# Recognizing 6-carboxy-5,6,7,8-tetrahydropterin synthase with a nanobody

A protein surface that exposes its main chain poses a chemical problem: a binder that displaces water from those polar groups generally has to offer hydrogen bonds in return. This site on bacterial 6-carboxy-5,6,7,8-tetrahydropterin synthase spread across strands, loops and helices, mixing accessible backbone with charged and hydrophobic side chains.

Target sequence: MLLVSKEFTFDAAHNLVKYHGKCEKLHGHTYKLVVTVAGEKDEEGMVIDFLELKRIVQEKVLNRLDHSYINEIIPQPSAENIAEWIWKQLETELHSERYFLYEIKVYETPTSYVTLKKNM

Starting nanobody (VHH): EVQLVESGGGVVQPGGSLRLSCAASGFTFSTRRMYWYRQAAGIERELIASISSFGYPYYVDSVKGRFTISRDNSENTMYLQMNSLRAEDTGLYYCAALEFLYGGEATIYWGQGTLVTVSS

Backbone model:
């Protein structure tokens, strides 16, 4: 089974609500998103066309998140909650008889990331 | 100096239409996601629509199907076409832009607002 991955970036801003309900100041990140599809090659030797993967992620994720105030989309926008939201947008779109959404990684900084994998 | 200037508000009967404009200056409009918010009396400002730098729209459920957001990057102007207006659409309409600052901070620029009154 082959794993096919594509990397994306987006800029977004958020506040996190602290345990006493006090919000942090607004700050921005350049996020990196890595989307991995697993499956079998078709007759043309591809699991999924990279242009199709790009189109789906652009339409379902980046058009909403890029340059956004994430709190308007995800009320507590930790990297974990952002990863779960992205997964929900992509899971059915990146599924066929030959392939499925295997994993995403969401980097909040170059060295800090969350991985969400398909349950097996 | 960043400036956002809304226009096109007025008094209209229920079922009527208005077109709002937001003229922007002092930043690179073509790379920014732009927003429309509204504020009814005694209520916090609420997001109603946004549009990506590439022209992809988002709407909250209460306006979806009735409002159309658009932008003209050559004129540095964003628009909101409002159809099938209702009494609950009455409020002060603001355009906004998210600015990412050096050092990981972000801020929101606000216009002064344009008043929309829907009454019989």
């Amino acid at each position: 089974m082959l794993l096919v991955s594509k990397e994306f970036t987006f800029d977004a801003a958020h506040n996190l609500v602290k345990y006493h309900g006090k919000c942090e100041k607004l700050h921005g990140h350049t996020y990196k998103l890595v989307v991995t599809v697993a499956g079998e090659k078709d007759e043309e030797g591809m699991v999924i066309d990279f242009l199709e993967l790009k189109r789906i992620v652009q339409e379902k994720v980046l058009n909403r998140l890029d340059h956004s105030y994430i709190n308007e989309i995800i009320p507590q926008p930790s990297a974990e909650n952002i990863a779960e939201w992205i997964w929900k947008q992509l899971e059915t779109e990146l599924h066929s008889e030959r392939y499925f959404l295997y994993e995403i990684k969401v980097y909040e900084t170059p060295t800090s990331y969350v991985t969400l994998k398909k349950n097996m | 100096e960043v400036q956002l200037v809304e226009s096109g508000g007025g008094v209209v009967q229920p079922g009527g239409s208005l077109r709002l404009s937001c003229a922007a200056s002092g930043f690179t409009f073509s790379t920014r996601r732009m927003y429309w918010y509204r504020q009814a009396a005694g209520i916090e400002r609420e997001l109603i629509a946004s549009i990506s730098s590439f022209g992809y729209p988002y709407y909250v459920d209460s306006v979806k199907g009735r409002f159309t957001i658009s932008r003209d990057n050559s004129e540095n102007t964003m628009y909101l076409q409002m159809n099938s207006l209702r009494a609950e659409d009455t409020g002060l309409y603001y355009c906004a832009a998210l600015e990412f600052l050096y050092g990981g901070e972000a801020t929101i620029y606000w216009g002064q607002g344009t008043l929309v009154t829907v009454s019989s």

Every structure and binding effect described here was computed rather than measured. Residues are numbered sequentially along each chain, not by an antibody convention.

At the start, the binder's CDR1 hydrogen-bonded to the target's backbone between Asn63 and Tyr69, while CDR2 rested against Asn63 and Arg64. CDR3 covered the target's strand residues Asp11 to Ala13, Leu26 and Gly28, and the framework met its Glu72. Each candidate was made from, and compared with, the best design so far, called the parent. All substitutions were in the binder.

## L101P and T107Y

Together, L101P and T107Y left the predicted hold on the target looser than the parent's. In CDR3, Leu101 had made no lasting contact and Thr107 had only grazed the target's Leu26. The candidate could not be placed reliably. Proline may have distorted the loop, but neither substitution was tested alone.

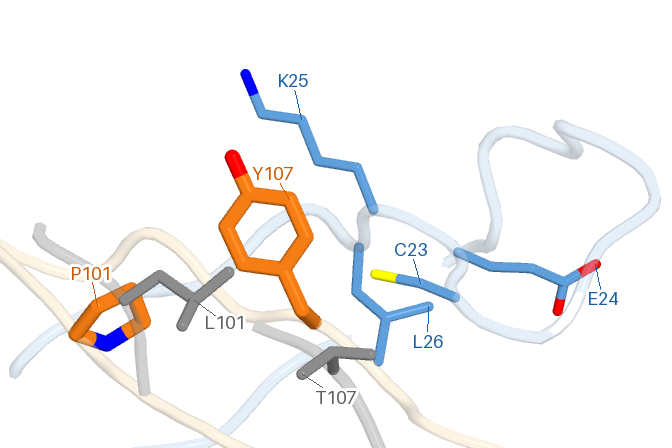
L101P and T107Y near the target's Cys23 to Leu26, with old side chains gray, new ones orange and target residues blue. The close-ups each come from a single predicted structure, whose polar contacts are dashed; a bond that most other predictions lack is treated as absent in the text.

## R33K

The R33K mutant was expected to bind less avidly than the parent. Arg33 in CDR1 had hydrogen-bonded to the backbone of the target's Asn63, Arg64 and Asp66 and lain against Arg64, His67 and Ser68. Lysine kept the charge but gave no dependable binding geometry, suggesting that arginine's broad array of hydrogen-bond donors mattered.

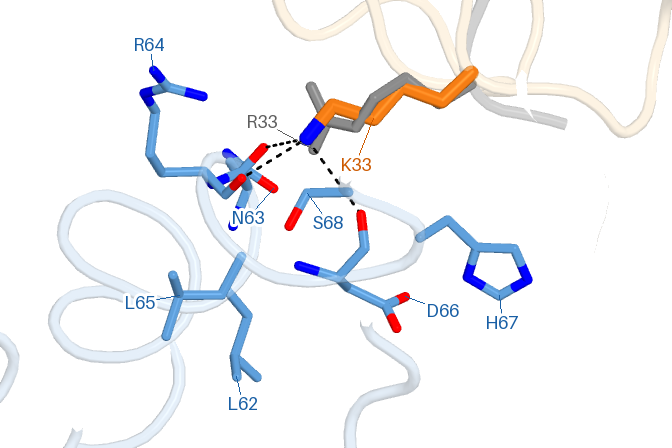
R33K beside the target's Leu62 to Ser68.

## Y58N

Y58N produced predicted binding about equivalent to that of the parent, which was retained. Tyr58 in CDR2 had leaned on the target's Arg64, whereas asparagine merely brushed Asn63 and Arg64. The ring's packing apparently contributed little.

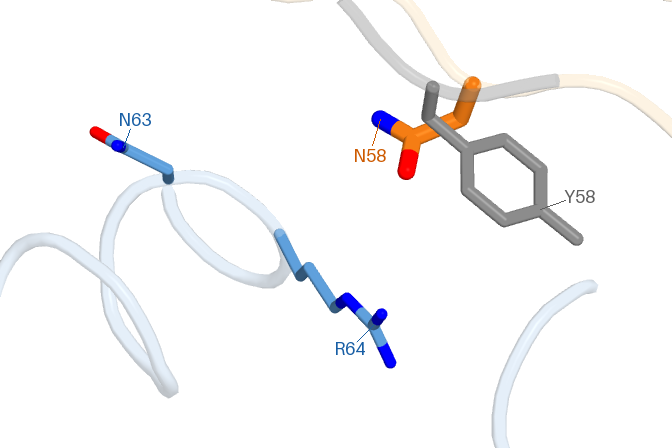
Y58N beside the target's Asn63 and Arg64.

## F100H and G104H

The pairing of F100H and G104H was unfavorable for predicted binding. In CDR3, Phe100 had nestled among the target's Asp11, Ala12, Ala13, Gly28 and His67, and Gly104 had paired its backbone with that of Gly28. No convincing complex emerged. Either a more polar ring or the loss of glycine's flexibility could have been responsible.

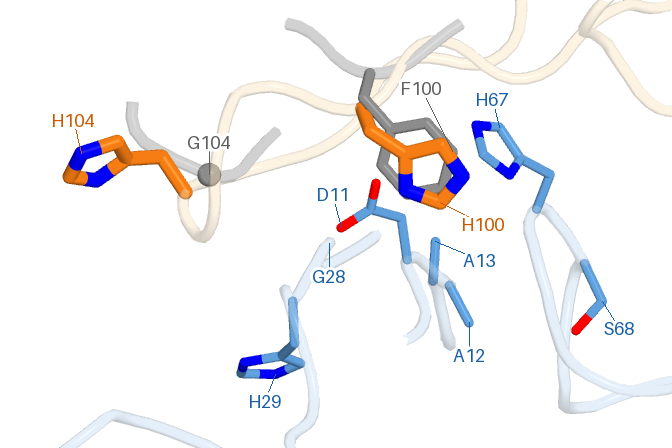
F100H and G104H near the target's Asp11 to Ala13, Gly28 and His67.

## S53R and A106K

S53R with A106K loosened the modelled hold on the target. Ser53 in CDR2 had lacked a stable contact, but Ala106 in CDR3 had met the target's Leu26 through both packing and a main-chain hydrogen bond. Lysine may have been too long there, although the candidate's placement was uncertain and the effects could not be separated.

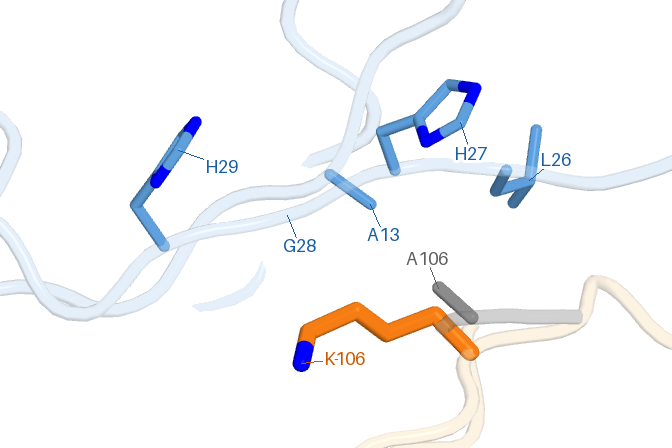
A106K near the target's Ala13 and Leu26 to His29.

## R33K and S52G

The mutant carrying R33K and S52G was predicted to bind less avidly than the parent. Ser52 in CDR2 had only skimmed the target's Asn63. As with R33K alone, no trustworthy arrangement was found, so glycine evidently did not compensate for the missing arginine.

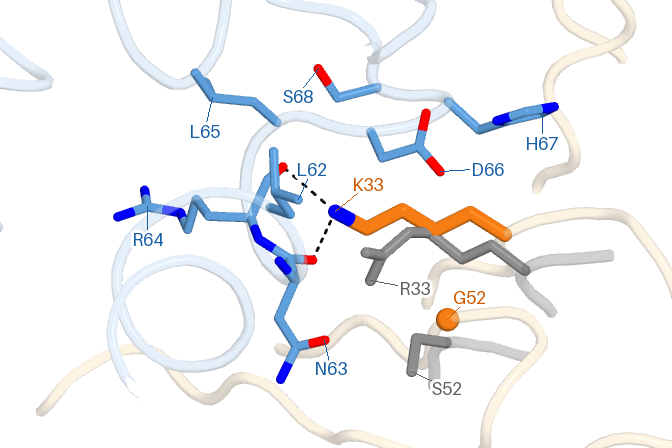
R33K and S52G beside the target's Leu62 to Ser68.

## Y35F

Y35F produced tighter computed binding, and this candidate became the parent. Tyr35 in CDR1 had hydrogen-bonded to the backbone of the target's His67 and Tyr69, while phenylalanine made only glancing contact with His67, Ser68 and Tyr69. The contacts did not explain the gain. Perhaps the hydroxyl's bonds had not repaid the cost of removing it from water.

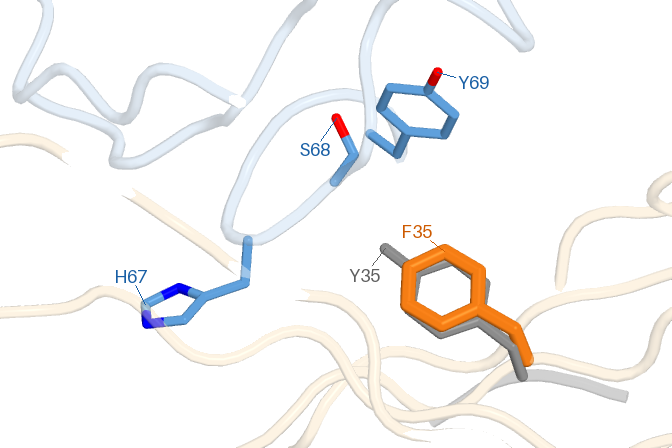
Y35F beside the target's His67, Ser68 and Tyr69.

## Y58D

Y58D was favorable for predicted binding and was carried forward. In this parent Tyr58 had no persistent contact, whereas aspartate formed a salt bridge with the target's Arg64. Since the similarly sized but neutral asparagine had made little difference earlier, charge was the likely cause.

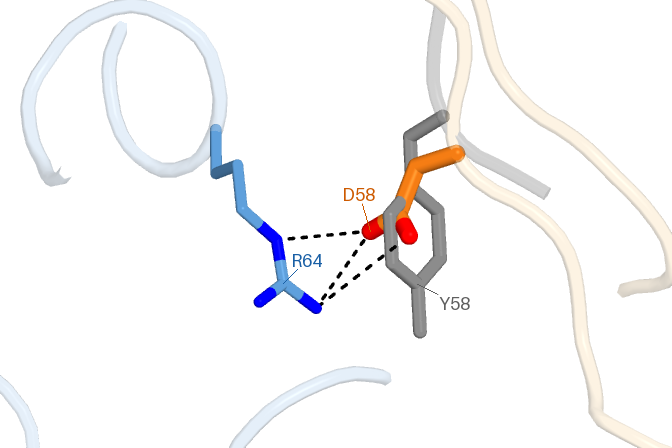
Y58D beside the target's Arg64.

## S52Q

S52Q tightened the predicted hold and was kept. Where serine had scarcely reached the target's Asn63, glutamine hydrogen-bonded to the backbone of Asn63 and Asp66. Its greater length seemed to carry a polar group across the gap.

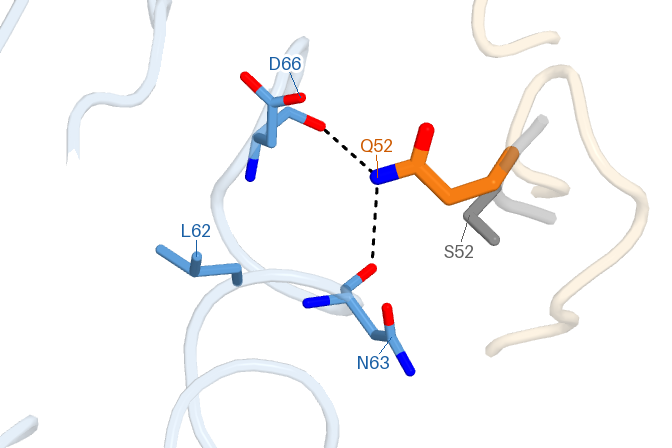
S52Q near the target's Leu62, Asn63 and Asp66.

## A106G

The A106G mutant was expected to bind less avidly than the parent. Glycine preserved the main-chain hydrogen bond to the target's Leu26 but gave up the packing against it, suggesting a role for alanine's methyl group. Elsewhere, the binder's Leu98 gained contact with the target's Tyr69, and its Phe100 lost contact with His67.

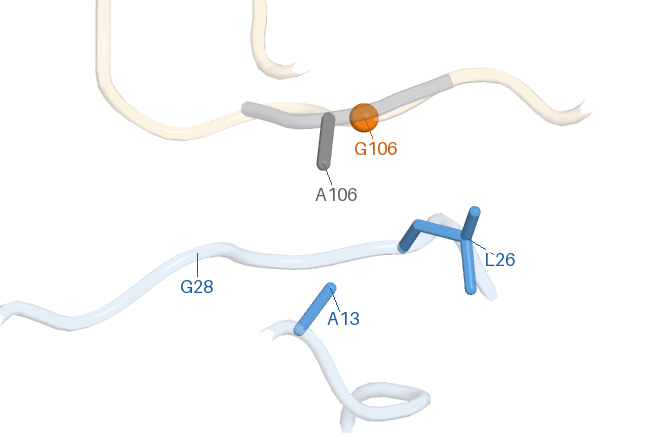
A106G near the target's Ala13, Leu26 and Gly28.

## L98T

L98T produced far looser computed binding than the parent's. Leu98 in CDR3 had sat against the target's Ala13 and Ser68; threonine instead hydrogen-bonded to the backbone of His67. The binder's Phe100 lost the target's Gly28, while its Ile108 and Tyr109 picked up the target's Glu24 and Cys23, respectively. The new contacts apparently could not replace leucine's nonpolar bulk.

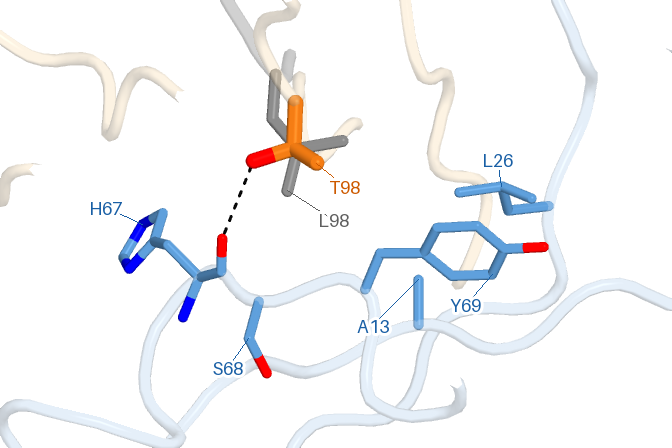
L98T among the target's Ala13, Leu26 and His67 to Tyr69.

## D58Y

The reversion D58Y was unfavorable for predicted binding. Tyrosine rested against the target's Arg64 but could not form aspartate's salt bridge, strengthening the case for a negative charge here.

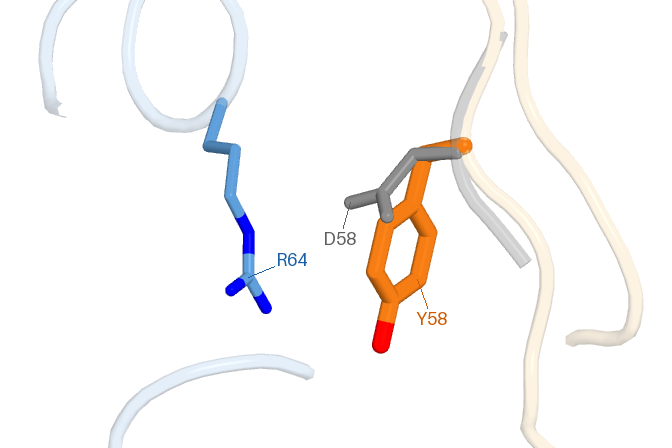
D58Y beside the target's Arg64.

## I108Y

I108Y left the modelled hold about as it was, and the parent stood. Isoleucine and tyrosine at this CDR3 position both lay against the target's Leu26 and Tyr69, so an aromatic ring seemed to fit without adding much.

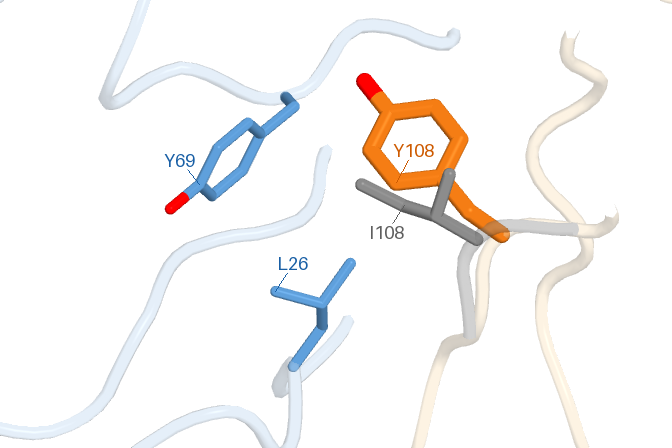
I108Y beside the target's Leu26 and Tyr69.

## D58Y and F100N

The mutant combining D58Y and F100N was predicted to bind far less avidly than the parent. The salt bridge to the target's Arg64 disappeared, and Asn100 sustained none of phenylalanine's contacts. The binder shifted, and its Leu98 parted from the target's Ala13. Because D58Y alone had cost less, removing the Phe100 ring probably deepened the loss.

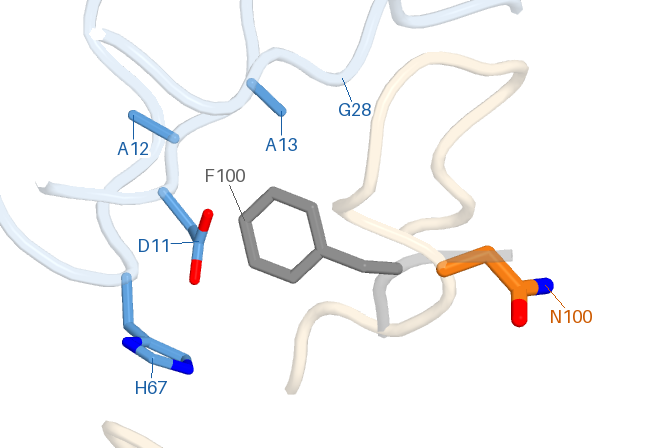
F100N near the target's Asp11 to Ala13, Gly28 and His67.

## F100Y

F100Y produced looser predicted binding than the parent's. Tyrosine kept most of the ring's packing and added hydrogen bonds to the backbone of the target's Asp11, Ala12 and Ala13, but lost contact with His67. Accommodating the hydroxyl may have cost more than those bonds returned.

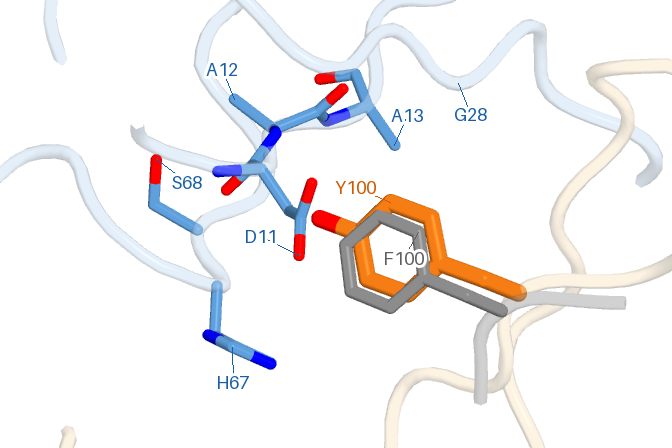
F100Y near the target's Asp11 to Ala13, Gly28, His67 and Ser68.

## R32F and I108W

R32F together with I108W was favorable for predicted binding, and both were kept. Neither arginine nor phenylalanine at position 32 in CDR1 engaged the target consistently. Ile108 had contacted the target's Leu26 and Tyr69; tryptophan retained only Tyr69, which the binder's Leu98 now also reached. Packing around Tyr69 may have improved, but neither substitution could be credited alone.

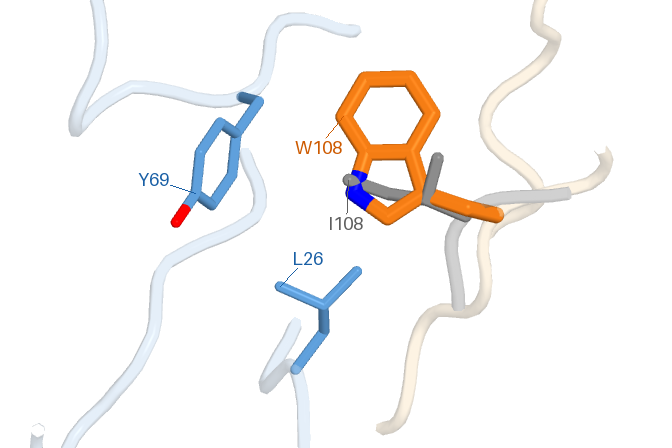
I108W beside the target's Leu26 and Tyr69.

## The design with R32F, Y35F, S52Q, Y58D and I108W

The best design carried these five substitutions. It was predicted to bind far better than the starting nanobody, through a confidently modelled interface.

Final sequence: EVQLVESGGGVVQPGGSLRLSCAASGFTFSTFRMFWYRQAAGIERELIASIQSFGYPDYVDSVKGRFTISRDNSENTMYLQMNSLRAEDTGLYYCAALEFLYGGEATWYWGQGTLVTVSS

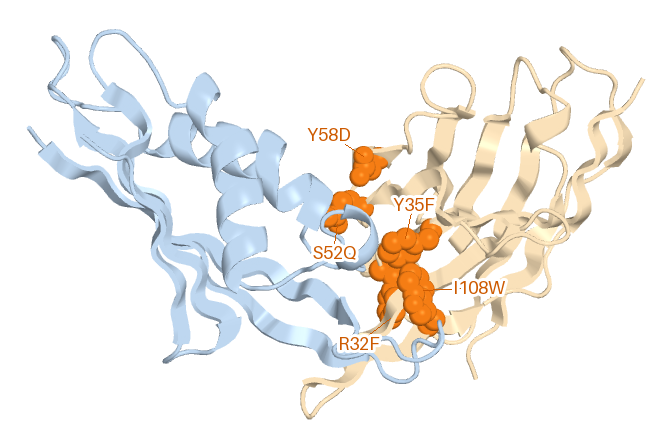
The whole final complex, with the target pale blue, the binder pale orange and side chains that differ from the start as orange spheres.

## What the target asked of a binder

Along the target's backbone from Asn63 to Asp66, the predictions favored long hydrogen-bonding side chains, the binder's Arg33 and Gln52, with Asp58 nearby to pair with the target's Arg64. In the final model, the binder's Glu105 also formed a salt bridge with the target's Lys25, its Tyr56 met Asn63, and its Tyr37 and Leu47 met Glu72, although none of these was varied.

Over the strands and around the target's Tyr69, the predictions favored nonpolar binder residues: Phe100, Leu98 and the small Ala106, with phenylalanine preferred to tyrosine at 35. Gly104 supplied backbone pairing with the target's Gly28. Position 108 accepted aromatic rings, with tryptophan favored in the company of Phe32.

The predictions argued against lysine at 33, removing the charge at 58, trimming 106 to glycine, and more polar replacements at 98 or 100. Side-chain hydrogen bonds to the target's backbone accompanied better predicted binding at 33 and 52 but worse at 35, 98 and 100, so their value appeared to depend on the surroundings in which they formed.